The target is a SnoaL-like polyketide cyclase from Hapalosiphonaceae.

Target sequence: MSNQNIMPILPEVTQKTIEDHYAAIHALDLDAWVATFAQDGQSYDPVGTPSIQGHAALTQFFQNMFGQFQNVEVTKESMFVVENQAAVKWAATGVTKSGRQFQCEGIDVFHINDSGKIQTLLAYWNPETLKKQLQS

Starting nanobody sequence: QVQLVESGGGLVQAGGSLRLSCAASGIDVEDADMAWYRQDPGKQRALVARIYASDRLEYDDSVKGRFTISRDNAKNTVHLQMNSLKPEDTAVYYCNALWYLIGEEYWGQGTQVTVSS

A model of the two together, with the target as the first chain:
């Protein structure tokens, strides 16, 4: 009998999910973004705040966070994938609907489940730097 | 400083219409979640309608099909078109802005709507 003990998903699946996640942000595509998460998936954005858990809460978060942007460009400056986990250093630039330009950066840490969906996302970034840009 | 100034309230007979306006300064209405809340005496303010910065709309069930929230970015104003008014719509109506990215919430001073039988 063949040995079919493949516990972690392939790193290529992990990478694909993460690429889809950032592509959805770039496209400002709510449905595509939520679909990258497990049905019970959660995000800490930023780390230190209560988790955003499940598709309903993630939908509301996306609308609140990205609904104010006319466009956003996310660059993955580096990405390290180990089986079903990854860390990504990102940088983002964009324009709000009123025309204010902004930039921010951070690190996202992903845990991908056996179905290739984001089970946990930890977003390490400082919202105060964005707030100061929008108030200046 | 952010200011929200409501206008357009008043006395109207049941079945009539009113159009509330909220003029914003210090904030661009297209960057914020804008809402109308109502307050009955002795009660907390309750959401009536919201237009998110994403342009998604949310209405209290009691006003669906009768009220319409809209945003005029050029005039930096938000409106509540209130049709088929009922006596139970009588309340003080407040304009609200949530500037999510800043983490700040702002309120107007309110405008009285009175619907007579």
């Amino acid at each position: 009998m063949s040995n079919q003990n493949i516990m972690p998903i392939l790193p290529e699946v992990t990478q694909k999910t993460i690429e889809d996640h950032y592509a959805a942000i770039h496209a400002l595509d709510l449905d595509a973004w939520v679909a990258t998460f497990a049905q019970d998936g959660q995000s800490y954005d930023p780390v230190g705040t209560p988790s955003i858990q499940g598709h309903a809460a993630l939908t509301q978060f996306f609308q609140n966070m990205f609904g104010q942007f006319q466009n956003v460009e996310v660059t993955k400056e580096s990405m390290f994938v180990v089986e079903n986990q990854a860390a990504v250093k990102w940088a983002a630039t964009g324009v709000t609907k009123s025309g204010r330009q902004f930039q921010c950066e951070g690190i996202d840490v992903f845990h991908i489940n056996d179905s290739g969906k984001i089970q946990t996302l930890l977003a390490y970034w400082n919202p105060e730097t964005l707030k100061k840009q929008l108030q200046s | 400083q952010v200011q929200l100034v409501e206008s357009g309230g008043g006395l109207v007979q049941a079945g009539g219409s009113l159009r509330l306006s909220c003029a914003a300064s210090g904030i661009d209405v297209e960057d914020a979640d804008m809402a109308w809340y109502r307050q009955d005496p002795g009660k907390q303010r309750a959401l009536v309608a919201r237009i998110y910065a994403s342009d998604r709309l949310e209405y209290d069930d009691s006003v669906k099909g009768r009220f319409t929230i809209s945003r005029d970015n050029a005039k930096n104003t938000v409106h509540l078109q209130m049709n088929s008014l009922k006596p139970e719509d009588t309340a003080v109506y407040y304009c609200n802005a949530l500037w999510y990215l800043i983490g700040e919430e702002y309120w107007g001073q309110g405008t009285q709507v009175t619907v007579s039988s």

All structures and binding outcomes here are computed predictions, not measurements.

Problem. The binder's D31, in CDR1, rests against target S98 and hydrogen-bonds to its side chain and backbone. Does D31→V make a better binder than the starting sequence?

Solution. No, it is predicted to be a far poorer binder, and the mutation is dropped. The candidate cannot be placed reliably on the target, probably because valine's side chain cannot accept hydrogen bonds from the target loop.

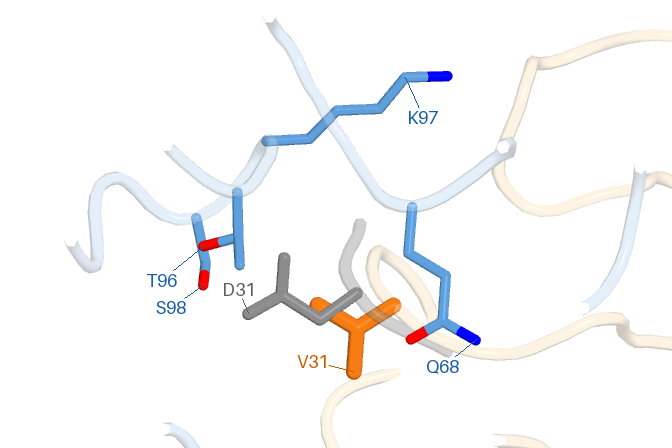
D31→V beside target K97 and S98, with the old side chain gray, the new one orange and target residues blue. These views use one predicted model apiece and draw its polar contacts as dashes; the discussion ignores those that don't recur across predictions.

Problem. The binder's E30, in CDR1, lies against target K97 and S98. Is E30→P positive, negative or null for affinity?

Solution. Positive, by prediction, so this candidate becomes the parent sequence. Proline keeps both contacts, and binder D31 gains a hydrogen bond to the backbone of target K97. Binder L101 reaches target L130, while binder I102 leaves target L134. Proline's restricted backbone may hold CDR1 in a shape that suits the target loop.

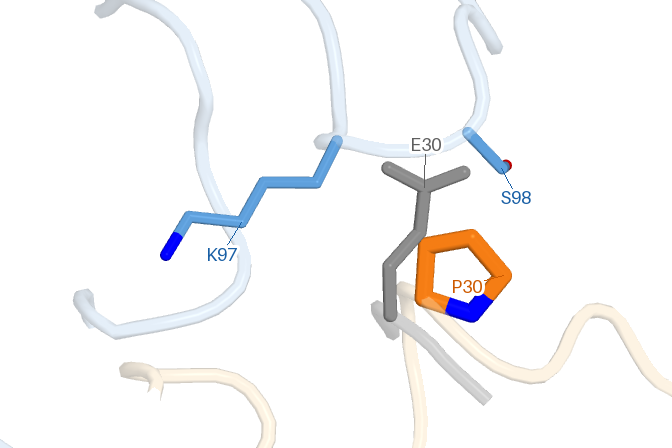
E30→P beside target K97 and S98.

Problem. The binder's Y100, in CDR3, touches N64 and M65 on a target helix. What does Y100→F do to affinity?

Solution. It lowers predicted affinity, and the parent sequence stands. Phenylalanine keeps both contacts and adds target F61, but binder D55 loses a salt bridge to target K97, and binder L101 loses touch with target Q68. Removing the hydroxyl may shift how this particular design sits.

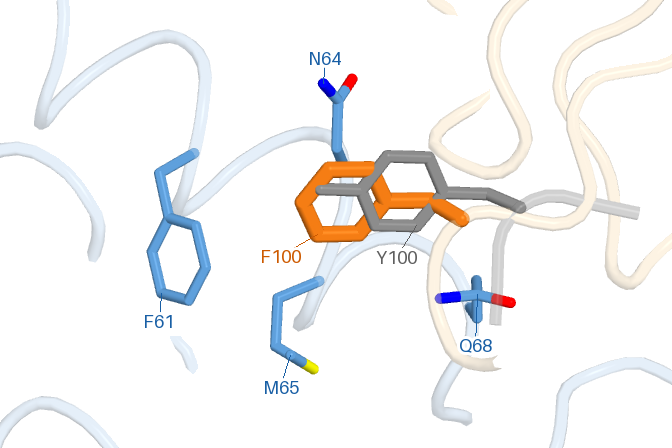
Y100→F near target F61, N64 and M65.

Problem. In CDR1, the binder's D31 now hydrogen-bonds to target T96, K97 and S98. Is the D31→Y candidate a better binder than the parent sequence?

Solution. No, it is expected to bind far more poorly, so aspartate stays. No dependable binding arrangement emerges. A bulky ring probably cannot replace a compact carboxylate that gathers several hydrogen-bond donors around itself.

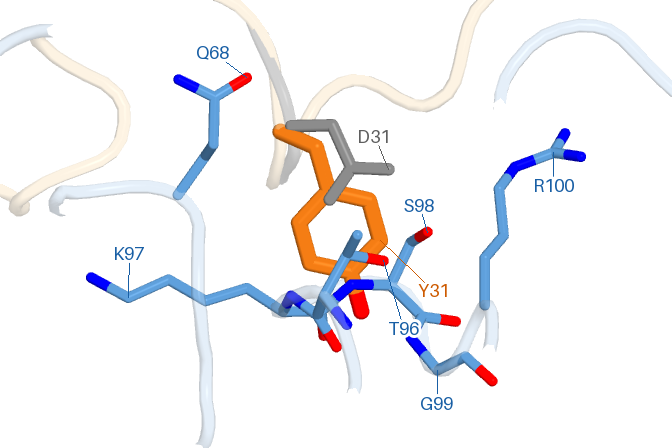
D31→Y laid onto the parent sequence's pose, near target T96, K97 and S98.

Problem. The binder's Y100 sets its ring against target N64 and M65. Rate the CDR3 mutation Y100→V as positive, negative or null for affinity.

Solution. Strongly negative in the prediction, and the mutation is discarded. Valine reaches only target N64, and binder S54 no longer nestles against target G67. Valine branches right next to the backbone, which may strain CDR3 or tilt the binder.

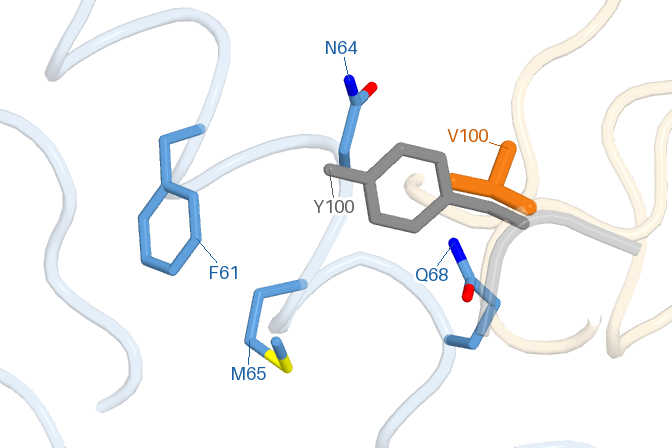
Y100→V near target F61, N64, M65 and Q68.

Problem. The binder's W99, in CDR3, leans on target L134 and Q135. How does W99→N affect affinity?

Solution. It raises computed affinity and joins E30→P in the parent sequence. Asparagine hydrogen-bonds to target Q68, binder D31 also meets Q68, and binder I102 regains target L134. Binder D28 loses its hydrogen bond to target S98, binder D55 its salt bridge to target K97, and binder Y100 its contact with target M65. The small amide probably offsets these losses by giving Q68 a polar partner and leaving its neighbors more room.

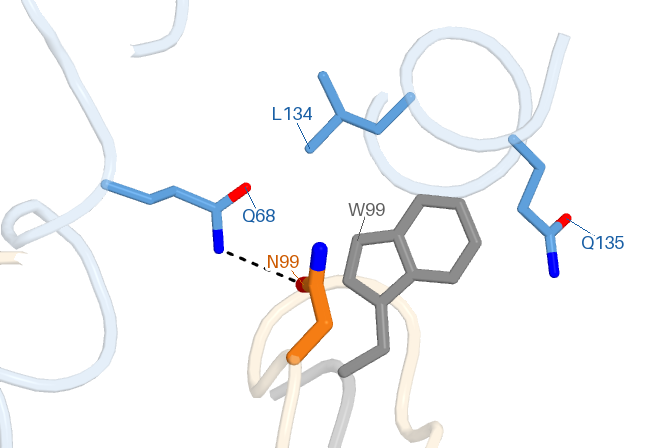
W99→N with target Q68, L134 and Q135.

Problem. In CDR3, the binder's Y100 now touches only target N64. Does Y100→N improve on the parent sequence?

Solution. No, the two are predicted to be on par, and tyrosine stays. Asparagine keeps the same contact, which suggests that the ring contributes little in this background.

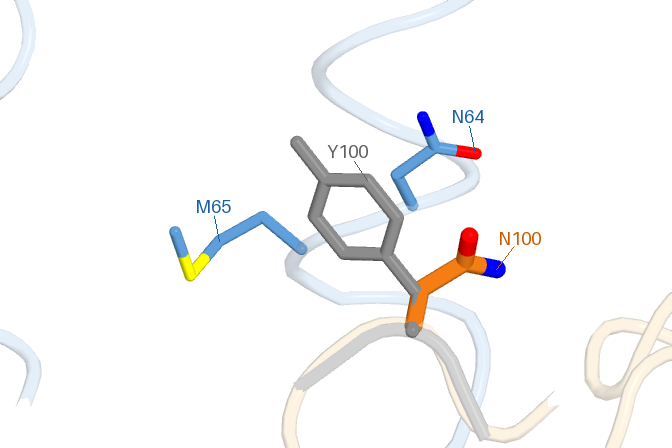
Y100→N beside target N64 and M65.

Problem. The binder's S54, in CDR2, sits against target G67, and their backbones share a hydrogen bond. Is S54→R positive, negative or null for affinity?

Solution. Negative, as modelled, so serine is retained. Arginine reaches target L30 but gives up both interactions with G67. Glycine allows a close backbone approach, which a long side chain on the binder probably hinders.

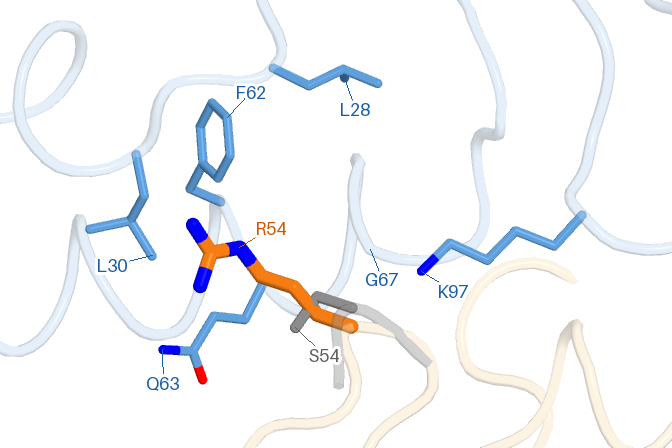
S54→R near target L30, Q63 and G67.

Problem. The binder's D31 touches target Q68 and hydrogen-bonds to target K97 and S98. What does the CDR1 mutation D31→G do to affinity?

Solution. It sharply lowers predicted affinity and is not kept. Glycine only grazes target Q68 and K97. Binder I102 gains target K131, but binder N99 loses its bond to Q68. Since glycine adds no bulk, the missing carboxylate is the likely cause it shares with valine and tyrosine here.

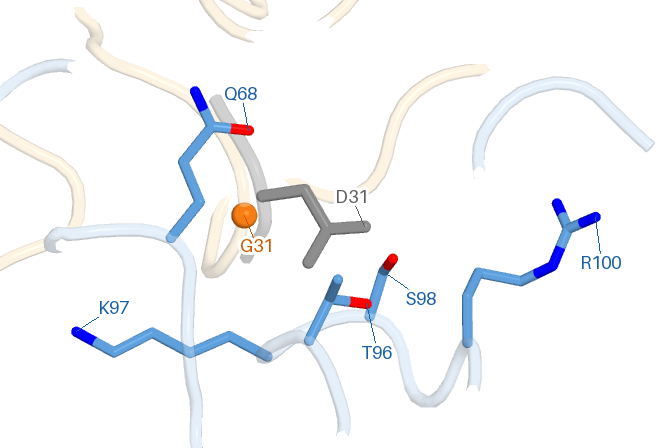
D31→G near target Q68, K97 and S98.

Problem. In CDR1, binder P30 touches target K97, and binder D31 bonds to target K97 and S98. Binder A53 in CDR2 meets target Q68 and K97, while binder L101 in CDR3 lies among target M65, Q68, F69 and L134. Does P30→N + D31→Y + A53→Q + L101→M give a better binder?

Solution. No, the prediction is a far poorer one, leaving the parent sequence unchanged. The candidate has no trustworthy pose from which to read contacts. D31→Y was very damaging alone and could suffice, but the other mutations cannot be judged separately.

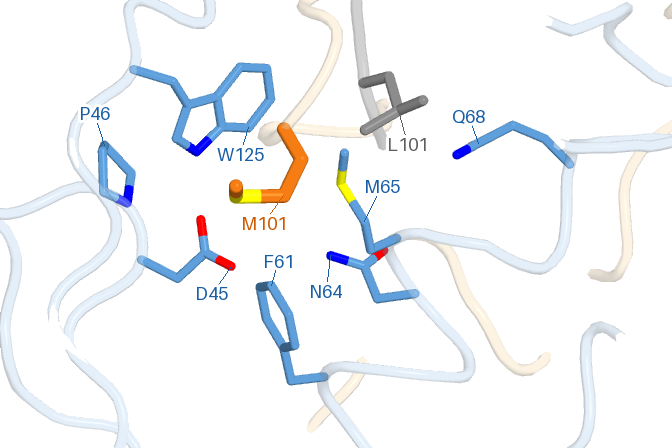
L101→M near target F61, N64, M65 and Q68.

Problem. Binder D33 in CDR1 just brushes target N64, and binder E58 in CDR2 has no consistent contact. In CDR3, L101 touches target M65, Q68, F69 and L134, and I102 touches target L134 and Q135. Rate D33→N + E58→Q + L101→I + I102→L as positive, negative or null for affinity.

Solution. Positive, by prediction, and all four enter the parent sequence. Binder N33 hydrogen-bonds to target N64, while binder Q58 remains uninvolved. Binder I101 adds target L130, binder L102 adds target K131, and binder Y100 regains target M65. Target Q68 loses its contact with binder D31 and its bond to binder N99. A closer hydrophobic fit and the new hydrogen bond may both help, but no single mutation can take the credit.

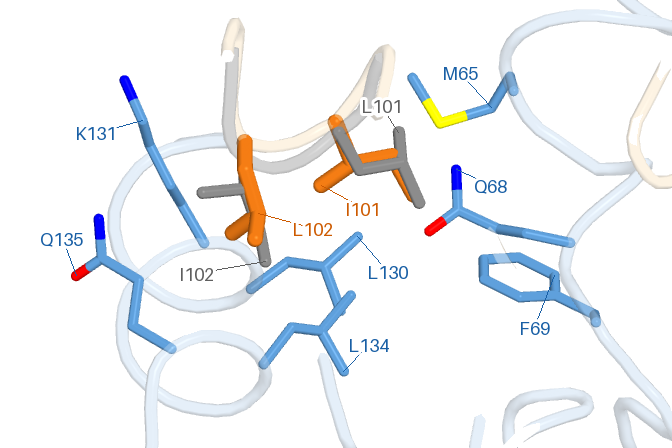
L101→I + I102→L among target M65, F69, L130, K131 and L134.

Problem. In the altered CDR3, the binder's Y100 again touches target N64 and M65. What does Y100→F do to affinity now?

Solution. It leaves predicted affinity about unchanged, so tyrosine remains. Phenylalanine again adds target F61, while binder A53 loses target G67. This mutation was harmful earlier, so the hydroxyl's value seems to depend on the surrounding residues.

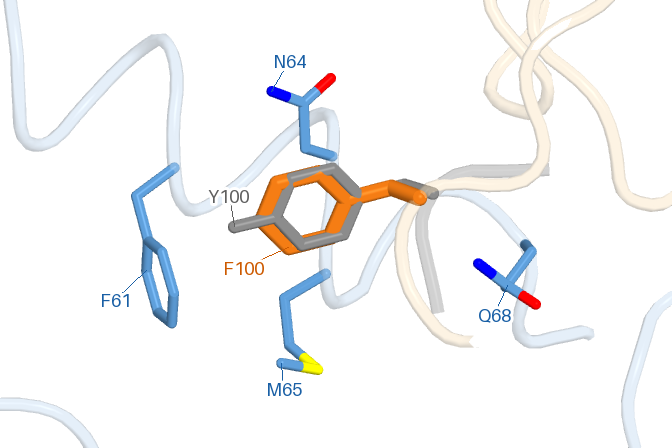
Y100→F with target F61, N64, M65 and Q68.

Problem. Binder D31 in CDR1 bonds to target K97 and S98, and binder A53 in CDR2 meets target G67, Q68 and K97. In CDR3, Y100 touches target N64 and M65, and L102 touches target K131, L134 and Q135. Is D31→S + A53→S + Y100→F + L102→I better than the parent sequence?

Solution. No, it is expected to bind far more poorly, and none of these mutations is kept. Binder S31 still bonds to target S98 but no longer to K97. Binder S53 adds bonds to the backbones of target G67 and Q68. Both CDR3 replacements keep their partners, with I102 adding a backbone bond to target K131. Losing the aspartate is the likeliest cause, given the other replacements there, though this candidate does not isolate it.

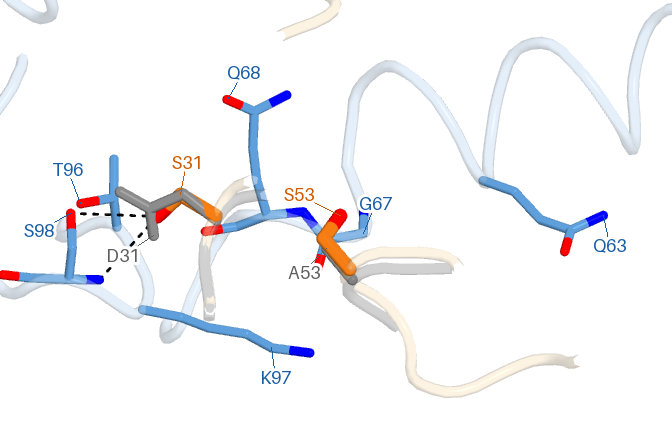
D31→S + A53→S near target G67, Q68, K97 and S98.

Problem. The binder's Y52, in CDR2, rests on target Q63. Is Y52→F positive, negative or null for affinity?

Solution. Null, as computed, and the parent sequence stands. Phenylalanine makes the same contact, so the hydroxyl appears dispensable.

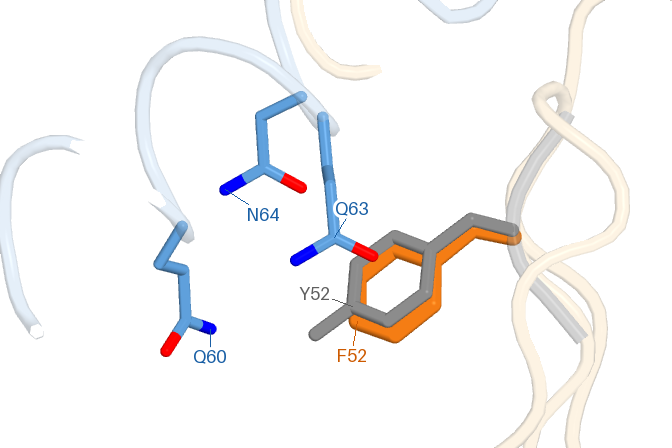
Y52→F beside target Q60, Q63 and N64.

Problem. The binder's V29, in CDR1, makes no lasting contact with the target. What does V29→F do to affinity?

Solution. It raises predicted affinity and is kept. Phenylalanine has no stable target contact either, but binder P30 gains target S98, and both binder N99 and the backbone of binder Y100 hydrogen-bond to target Q68. Binder A53 loses its contacts with target G67, Q68 and K97. Direct contact cannot explain the gain; the larger side chain may reposition the loops from within.

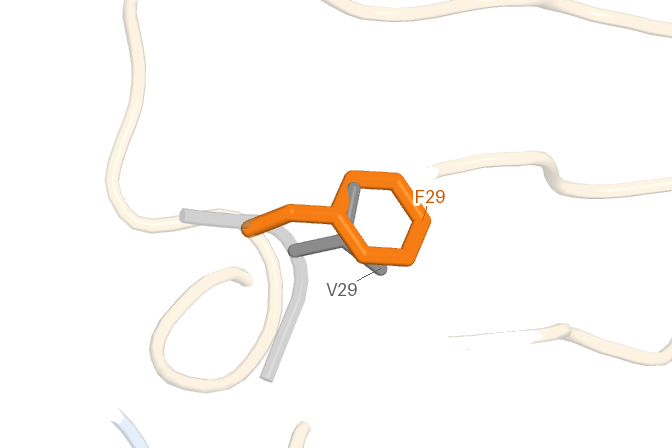
V29→F, with no target residue close enough to be drawn.

The best design carries V29→F + E30→P + D33→N + E58→Q + W99→N + L101→I + I102→L. Its interface is modelled with confidence, and it is predicted to bind far better than the starting nanobody.

Final sequence: QVQLVESGGGLVQAGGSLRLSCAASGIDFPDANMAWYRQDPGKQRALVARIYASDRLQYDDSVKGRFTISRDNAKNTVHLQMNSLKPEDTAVYYCNALNYILGEEYWGQGTQVTVSS

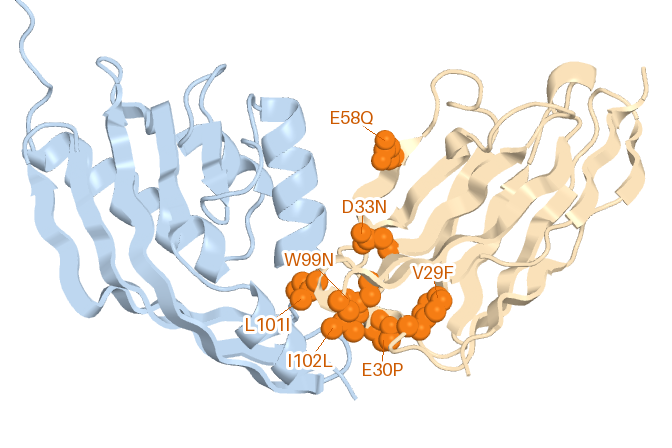
The final complex, with the target pale blue, the binder pale orange and side chains that differ from the start as orange spheres.

Above all, the predictions favor aspartate at binder position 31, hydrogen-bonded to target T96, K97 and S98. Nearby, they favor proline at 30 and phenylalanine at 29, probably for loop shape. Along the target's helices, they favor a small residue at binder position 54 against target G67 and asparagine at 99 facing target Q68. Asparagine at 33, facing target N64, and the aliphatic pair I101 and L102, covering target M65, F69, L130 and L134, are supported only as part of a group. The binder tolerates phenylalanine at 52 and, in some backgrounds, phenylalanine or asparagine at 100. The predictions argue against valine at 100, arginine at 54 and every tested replacement of the binder's D31.